# Side-chain swaps in a minibinder against a PilT domain protein

This site on a PilT domain protein from Pseudomonadota poses a problem of mixed chemistry. Hydrophobic side chains lie beside polar residues and loop backbone, so a binder has to cover the greasy parts without stranding groups that would rather hydrogen-bond to water.

Target sequence: MSGKYLVDTHILLWVLNADSRLSDHHRDIFLAGREVIISAVSVAEIAIKKSIGKVTLTGDVVDILRSNGIPILGINELHAARLEHLPLHHRDPFDRLLVAQAQIEGLTLVTADRQFSSYDVALV

Starting minibinder, 73 residues: RRFRERNPMARFYLLFLGANKAGGQEAIDLFLSLSPEELRDLAARADAAEDDSPEGIEEAAAEWFRRELERRR

Predicted structure:
């Protein structure tokens, strides 16, 4: 049990854009000094959304994260294999991979999306 | 708590808030494009803040961005 947080893609984008939708609760998590991890899944989702014009973000997200020492969690075979056993609550493969990573790595998922409560995963 | 002792996401977010306070999108674009040397200089200023609350660190970063924006004009 790591006590580490895995941030979903929308929360990451809200942070990177100073979006007011980021709640005070989630800001407190970042500011309280807890460990916060970004998934390569979110990097992939952002890259795809940028390529089709659905997201605007200044700069390269990987360069931003690495320059600031923010850890990026890679996808491994245990994460991928877990997908077979997840209940079908989401159709979004990015969200399903985030759940799988959180379960395998013992991470608490930071999200504003209530649909994640359908899974056996710690949420904030 | 000193800036350097905070987790990386907290450090990023405080610097981001400082940039936004100093000059909105112009300062944010600058922050996201800083060289490693410039980022280290900004981080050192944030770590030197006498008030090491989130608000104090944000203000120290904002002062850095205000100075840097003025220098580049």
């Amino acid at each position: 049990m790591s006590g580490k947080y895995l941030v979903d893609t929308h929360i990451l984008l809200w942070v990177l854009n100073a979006d007011s939708r980021l709640s005070d609760h989630h800001r407190d998590i970042f500011l309280a000094g807890r460990e916060v991890i970004i998934s390569a899944v979110s990097v992939a989702e952002i890259a795809i959304k940028k390529s089709i014009g659905k997201v605007t973000l200044t700069g390269d997200v990987v360069d931003i994260l690495r320059s600031n020492g923010i850890p990026i969690l890679g996808i491994n075979e245990l994460h991928a294999a877990r997908l077979e056993h997840l209940p079908l609550h989401h159709r979004d493969p990015f969200d399903r991979l985030l759940v799988a990573q959180a379960q395998i790595e013992g991470l608490t998922l930071v999200t504003a999306d209530r649909q994640f409560s359908s899974y056996d995963v710690a949420l904030v | 708590r000193r800036f350097r002792e905070r987790n990386p996401m907290a450090r990023f977010y405080l610097l981001f808030l400082g940039a936004n306070k100093a000059g909105g999108q112009e300062a944010i674009d600058l922050f996201l494009s800083l060289s490693p040397e410039e980022l280290r200089d900004l981080a050192a200023r944030a770590d030197a803040a006498e008030d090491d609350s989130p608000e104090g660190i944000e203000e120290a970063a904002a002062e850095w961005f205000r100075r840097e924006l003025e220098r580049r004009r």

All structures here are models, so every effect on binding is a prediction and none is a measurement.

The binder starts with its first helix against the site, flanked by contacts from the N-terminal loop and helices 2 and 3. Each variant is built on and compared with the parent sequence, meaning the best design up to that point. Swaps carry forward only where stated.

## 1. F12Y

Predicted affinity falls with F12Y. Binder Phe12, in helix 1, sits among target Val15, Leu16, Ile64, Asn68 and Ile70. Tyrosine adds a hydroxyl that may be costly to bury in this mostly nonpolar patch, although the variant cannot be placed reliably enough to check.

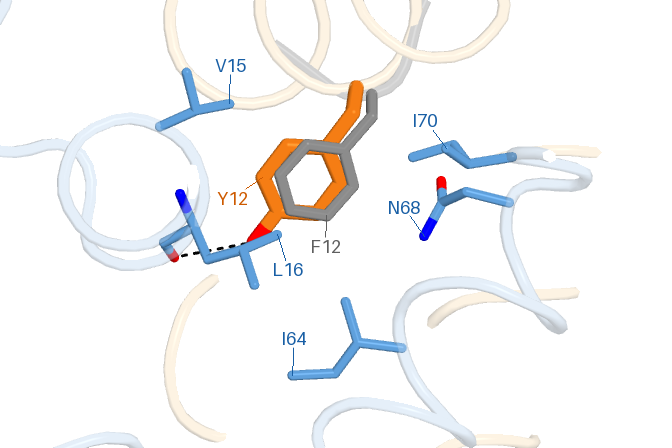
F12Y beside target Val15, Leu16, Ile64, Asn68 and Ile70, with the old side chain gray, the new one orange and target residues blue. Only one of the repeated predictions is pictured each time, with dashes for its possible hydrogen bonds; only those that persist from model to model count as bonds in the text.

## 2. F12R and D29P

F12R with D29P is computed to be very unfavorable, and no dependable binding mode emerges. Arginine brings a charge to the same greasy patch. Proline removes the aspartate that hydrogen-bonds to target Thr58 and may distort binder helix 2. Either swap could be responsible.

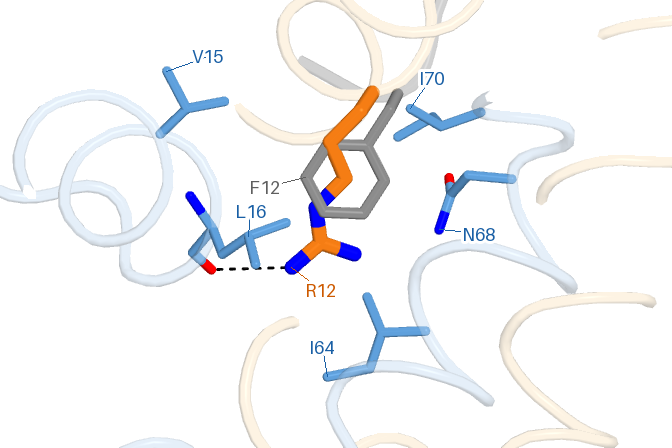
F12R with target Val15, Leu16, Ile64, Asn68 and Ile70.

## 3. A10I and Y13E

With A10I and Y13E, predicted affinity falls sharply. In the parent, binder Tyr13 rests against target Val15, Leu22 and Arg27 and hydrogen-bonds to that arginine, while binder Ala10 grazes target Phe30 and Leu31. The new geometry is uncertain. Glutamate might pair with the arginine but gives up the ring's broad surface, and isoleucine may crowd helix 1 against the target.

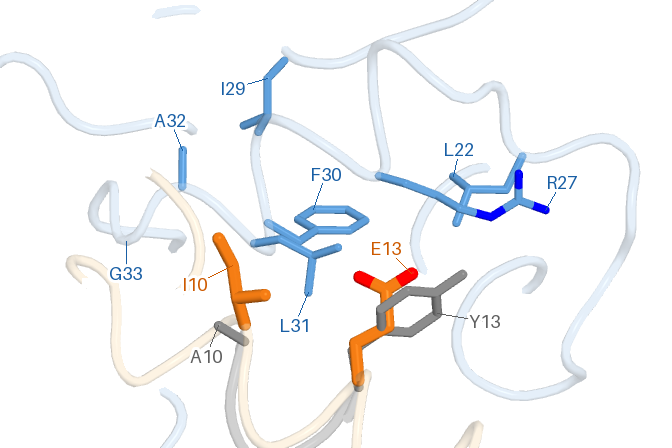
Y13E and A10I laid onto the parent's pose, near target Leu22, Arg27, Phe30 and Leu31.

## 4. N7S and F12L

With N7S and F12L, predicted affinity rises sharply. In the binder's loop, Ser7 still touches target Gly33 but lacks asparagine's hydrogen bonds to the backbone of target Phe30 and Arg34. Binder Leu12 retains only target Asn68 and Ile70 from the ring's former partners. Elsewhere, binder Asn20 and Ile28 pick up target Ala18 and Asn17, respectively.

The thinner contacts at the swapped positions do not explain the gain. Perhaps a smaller side chain lets helix 1 seat more comfortably, but the two effects cannot be separated. Both swaps enter the parent sequence.

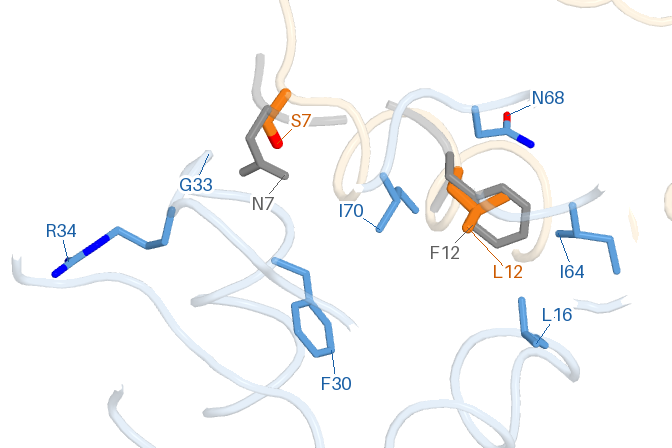
F12L and N7S with target Leu16, Phe30, Gly33, Arg34, Ile64, Asn68 and Ile70.

## 5. E5D and E58A

The pair E5D and E58A is computed to be unfavorable. Neither binder position, one in the N-terminal loop and one in helix 4, holds a lasting contact with the target before or after. Binder Tyr13 does lose its hydrogen bond to target Arg27, but other contacts form, so the cause is unclear and presumably indirect.

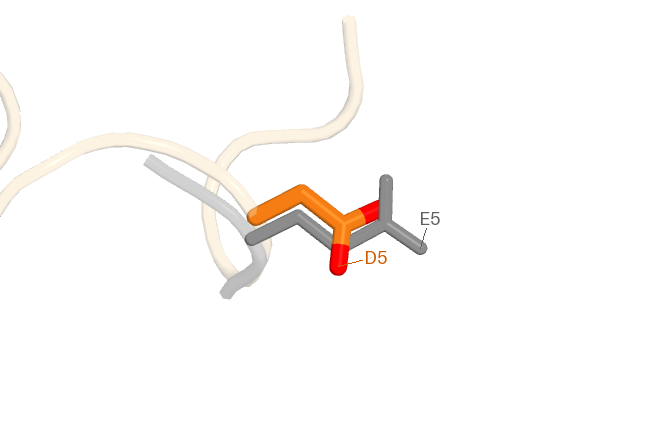
E5D, with no target residue near enough to draw.

## 6. M9Y and N20F

Swapping in M9Y and N20F lowers predicted affinity. Binder Tyr9 keeps methionine's partners, target Phe30, Val36 and Ile70, and adds Val15 and Ile38. Farther along helix 1, Phe20 meets target Ala18 as asparagine does. However, binder Pro8 leaves target Gly69, and binder Asp29 loses its hydrogen bond to target Thr58. The added bulk may buy local contact at the expense of the overall fit.

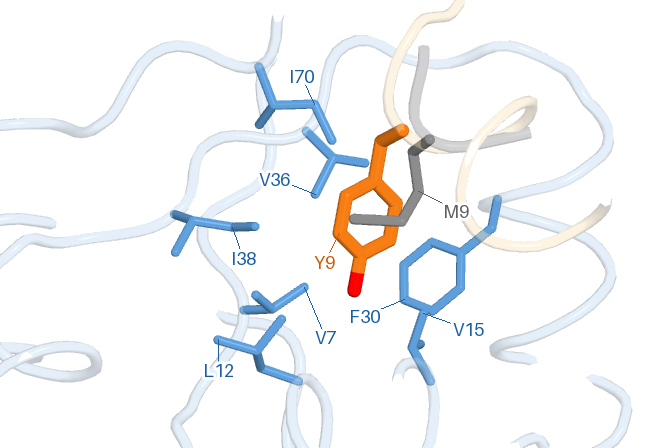
M9Y among target Val15, Phe30, Val36, Ile38 and Ile70.

## 7. Q25L

Q25L causes a large fall in predicted affinity. Binder Gln25, in helix 2, only brushes target Asn17, and leucine finds no regular partner. Binder Leu32 slips off target Thr58 while binder Leu12 gains target Ile64. This peripheral position may suit a polar residue, but such small shifts do not account for the size of the loss.

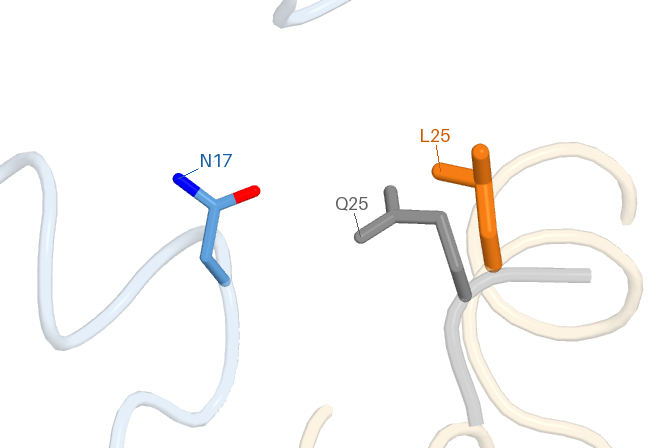
Q25L near target Asn17.

## 8. L17Q and N20A

Together, L17Q and N20A are computed to be favorable. Both lie in binder helix 1 near target Ala18. Gln17 skims that residue just as leucine does, and Ala20 touches it less than asparagine. Binder Pro54 gains target Leu31, while binder Tyr13 loses target Val15.

The contacts offer no clear reason. Alanine's preference for helices could help, as could a polar glutamine at the rim. This variant becomes the parent sequence.

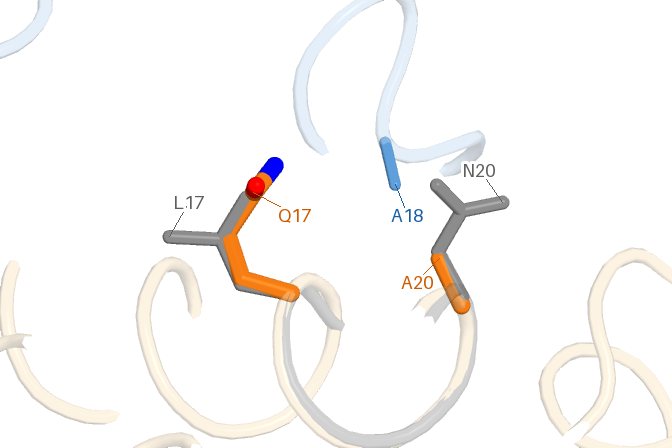
N20A and L17Q beside target Ala18.

## 9. F16W and Q17K

Predicted affinity drops steeply when F16W is combined with Q17K. In the parent, binder Phe16 lies against target Leu16, and binder Gln17 is just within reach of target Ala18. The variant has no trustworthy placement. Tryptophan may be too large here, though the new lysine charge could also contribute.

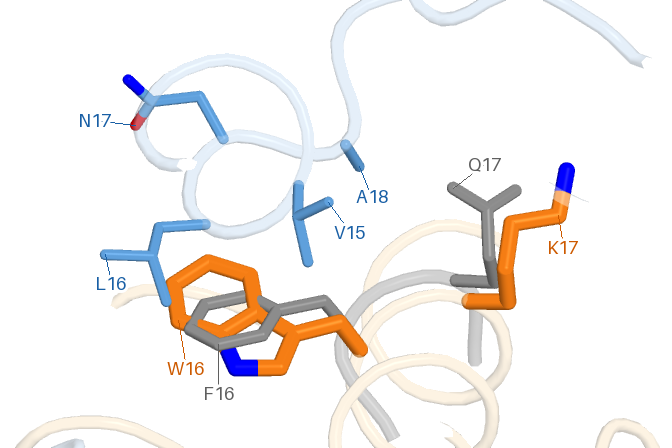
F16W and Q17K with target Val15, Leu16, Asn17 and Ala18.

## 10. P8Y and L12M

P8Y plus L12M is computed to be strongly unfavorable. Binder Pro8 begins helix 1 against target Gly69 and Ile70, and binder Leu12 shares that isoleucine. Replacing a compact, rigid proline with tyrosine and a branched leucine with flexible methionine could unsettle this corner, but the modeled complex is too uncertain to show how.

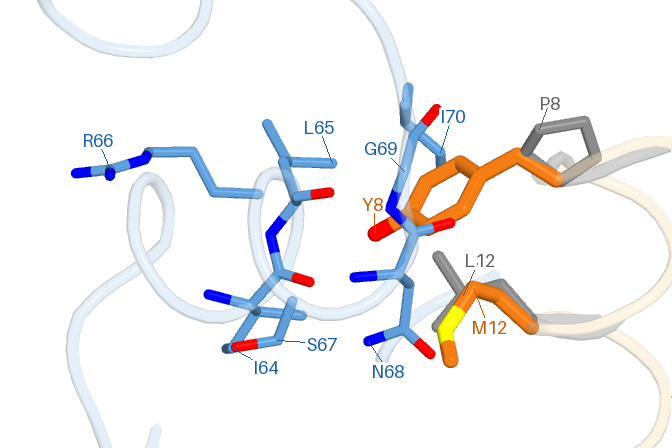
P8Y and L12M overlaid on the parent's pose, beside the target stretch from Ile64 to Ile70.

## 11. Y13R

On its own, Y13R sends predicted affinity far down. The binder's tyrosine spans target Leu22, Arg27 and Leu31, whereas the arginine variant settles into no convincing arrangement. Repulsion from target Arg27 is plausible. Since the variant carrying glutamate here also fares poorly, losing the aromatic ring is an explanation that would cover both.

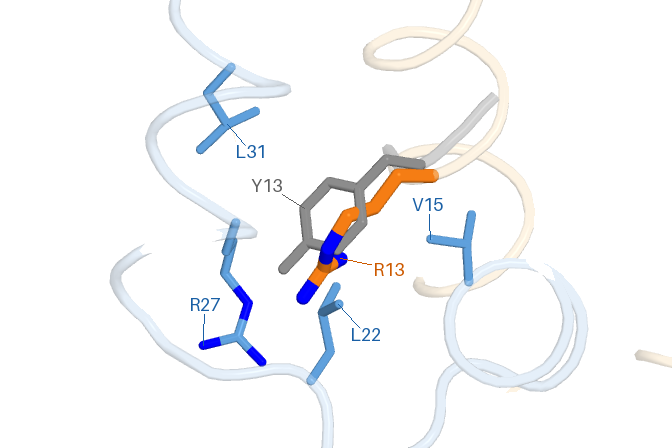
Y13R with target Val15, Leu22, Arg27 and Leu31.

## 12. L12F and Q17E

Combining L12F with Q17E is computed to be highly unfavorable. The restored binder Phe12 reaches target Val15, Leu16 and Ile64 as well as Asn68 and Ile70, while binder Glu17 has no consistent partner. Binder Glu58 forms a salt bridge with target Arg27, but binder Ile28 and Pro54 lose target Asn17 and Leu31.

As in variant 4, the design with the more extensive phenylalanine contacts does worse. That suggests leucine fits better, although the new charge may share the blame.

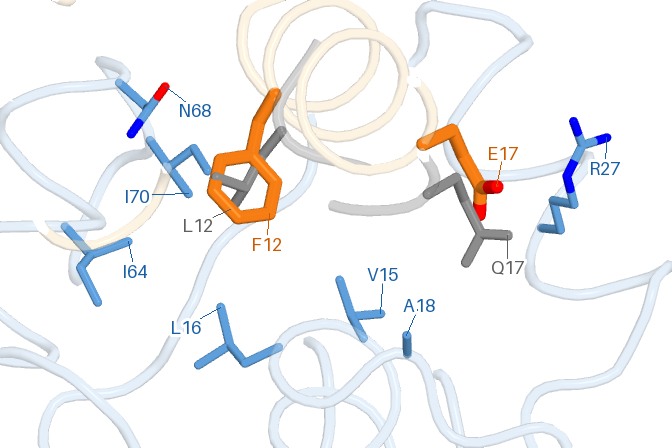
L12F and Q17E with target Val15, Leu16, Ala18, Arg27, Ile64, Asn68 and Ile70.

## 13. F16V

F16V causes a large rise in predicted affinity. Binder Val16 keeps the contact with target Leu16 and adds Ala18. One helical turn away, binder Leu12 now reaches target Val15 and Leu16. Removing the ring probably lets helix 1 settle closer, which also fits the poor result of the tryptophan variant. The parent sequence takes on F16V.

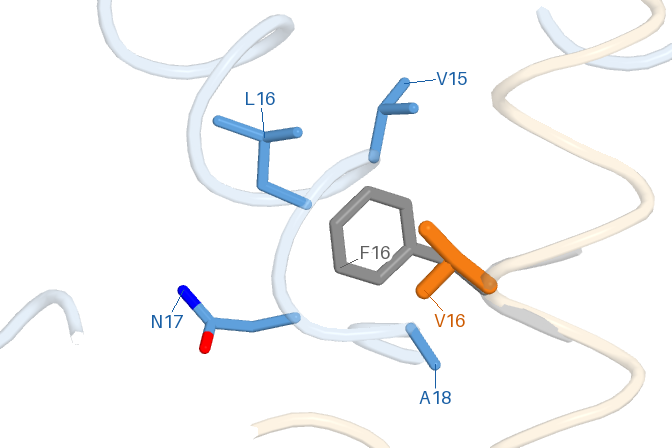
F16V beside target Val15, Leu16, Asn17 and Ala18.

## 14. S7Y

S7Y is computed to be unfavorable. Tyrosine in the binder's loop touches only target Gly33, as serine does. Some contacts appear elsewhere, including binder Met9 with target Ile38, but binder Asp29 and Leu32 both let go of target Thr58. The larger residue may tilt the binder at the expense of helix 2.

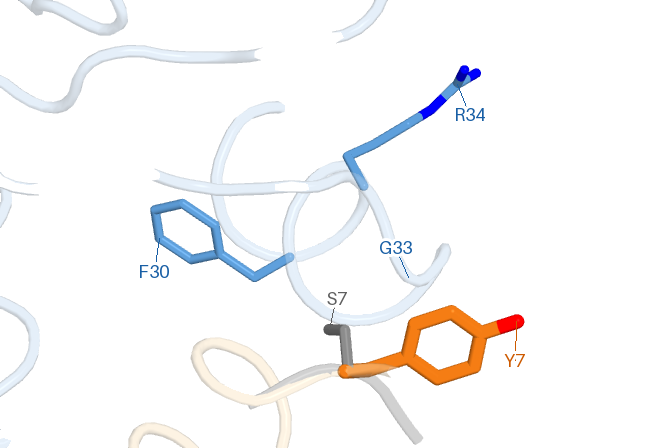
S7Y near target Phe30, Gly33 and Arg34.

## 15. M9V and A10V

Predicted affinity falls with M9V and A10V. Binder Val9 holds target Val36 and Ile70 but misses Phe30, which binder Val10 now touches in place of target Leu31. Binder Leu12 also loses target Val15 and Asn68. Valine lacks methionine's reach, and adjacent beta-branched residues may strain helix 1.

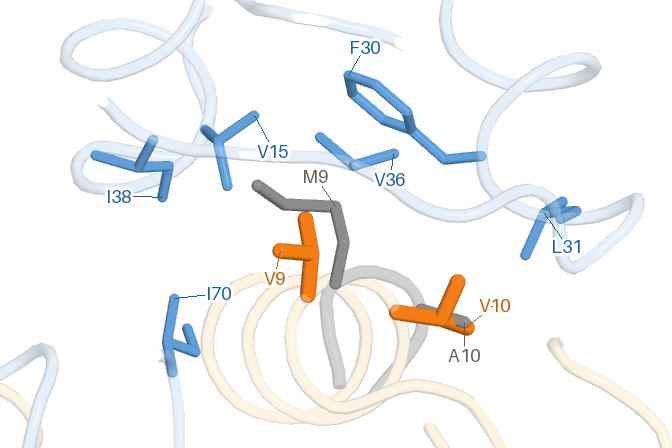
M9V and A10V with target Val15, Phe30, Leu31, Val36, Ile38 and Ile70.

## 16. R1I and V16S

R1I with V16S leaves predicted affinity about the same. The binder's first residue gives up only a glancing contact with target Ala32. Binder Ser16 trades valine's nonpolar contacts for a hydrogen bond to the backbone of target Val15, suggesting that small size matters more than hydrophobicity at this position. Neither swap is kept.

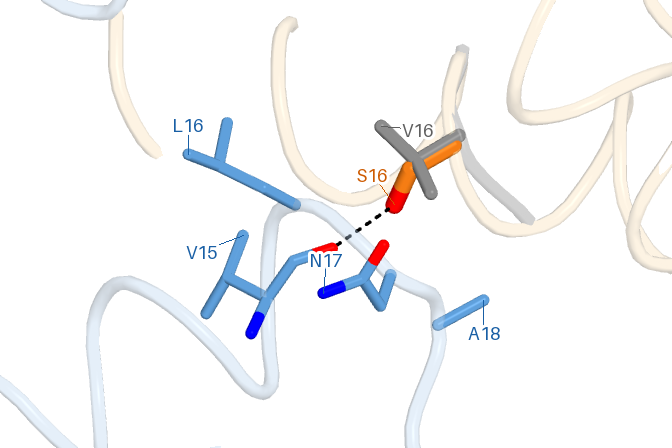
V16S beside target Val15, Leu16, Asn17 and Ala18.

## 17. L12R and Q17M

L12R and Q17M bring a steep fall in predicted affinity. Binder Arg12 keeps only the polar target Asn68, abandoning Val15, Leu16 and Ile70. Binder Met17 leans on target Ala18, but binder Tyr13 and Val16 lose target Leu31 and Leu16, respectively. A charge facing the hydrophobic patch is the likelier culprit, though it is not tested alone.

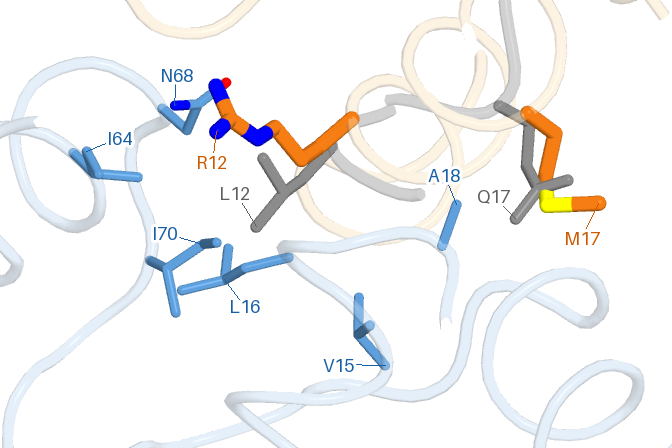
L12R and Q17M with target Val15, Leu16, Ala18, Ile64, Asn68 and Ile70.

## 18. E37D

E37D is computed to be roughly neutral. This residue in binder helix 3 does not engage the target in either form, and the swap preserves its charge while removing one methylene. The parent sequence keeps glutamate.

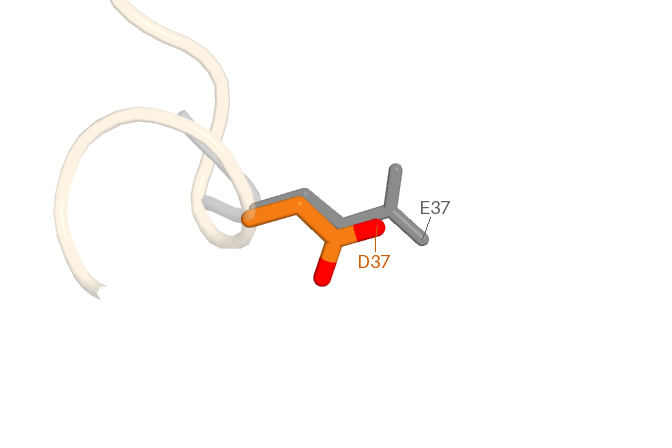
E37D, with no target residue close enough to appear.

## 19. M9L and L32I

With M9L and L32I, predicted affinity falls a long way. Binder Leu9 retains target Phe30 and Val36 but loses Ile70. In helix 2, binder Ile32 retains target Ile64 but loses Thr58, and binder Leu12 also parts from target Val15. Both swaps preserve hydrophobicity, so reach and branching probably matter at one or both positions.

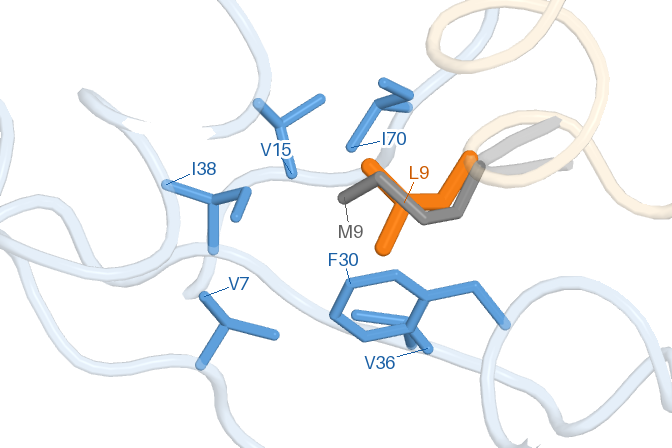
M9L among target Val15, Phe30, Val36, Ile38 and Ile70.

## What this target wants from a binder

The best design is variant 13, which carries N7S, F12L, F16V, L17Q and N20A. Its interface is modeled with confidence, and its predicted affinity is far above that of the start.

Final sequence: RRFRERSPMARLYLLVQGAAKAGGQEAIDLFLSLSPEELRDLAARADAAEDDSPEGIEEAAAEWFRRELERRR

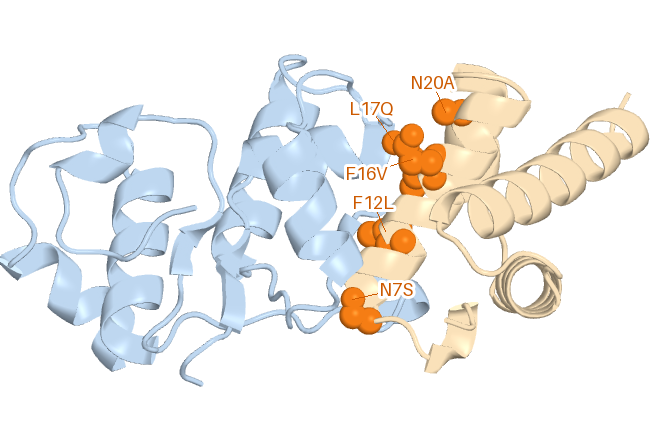
The whole final complex, with the target pale blue, the binder pale orange and side chains that differ from the start as orange spheres.

The predictions favor an interface carried by binder helix 1, with each side chain sized to its place. Leucine is preferred at position 12, facing target Val15, Leu16, Asn68 and Ile70, although its advantage is seen only in paired swaps. Binder position 13 wants tyrosine across target Leu22, Arg27 and Leu31. Binder position 16 wants something small, with valine favored over phenylalanine and serine apparently tolerated.

On the weaker evidence of paired swaps, the models also favor binder Pro8 against target Gly69 and Ile70, and a long, flexible binder Met9 spanning target Phe30, Val36 and Ile70. Binder Asp29 and Leu32 support these from helix 2 by holding target Thr58 and Ile64. The binder's rim does best with small or polar residues: Ser7, Gln17, Ala20 and Gln25.

The predictions argue against charge at binder positions 12 and 13, aromatic bulk at 7, 12 and 16, and leucine at 25. They also caution against choosing a side chain because it touches more of the target, since the fit of the whole helix appears to matter more.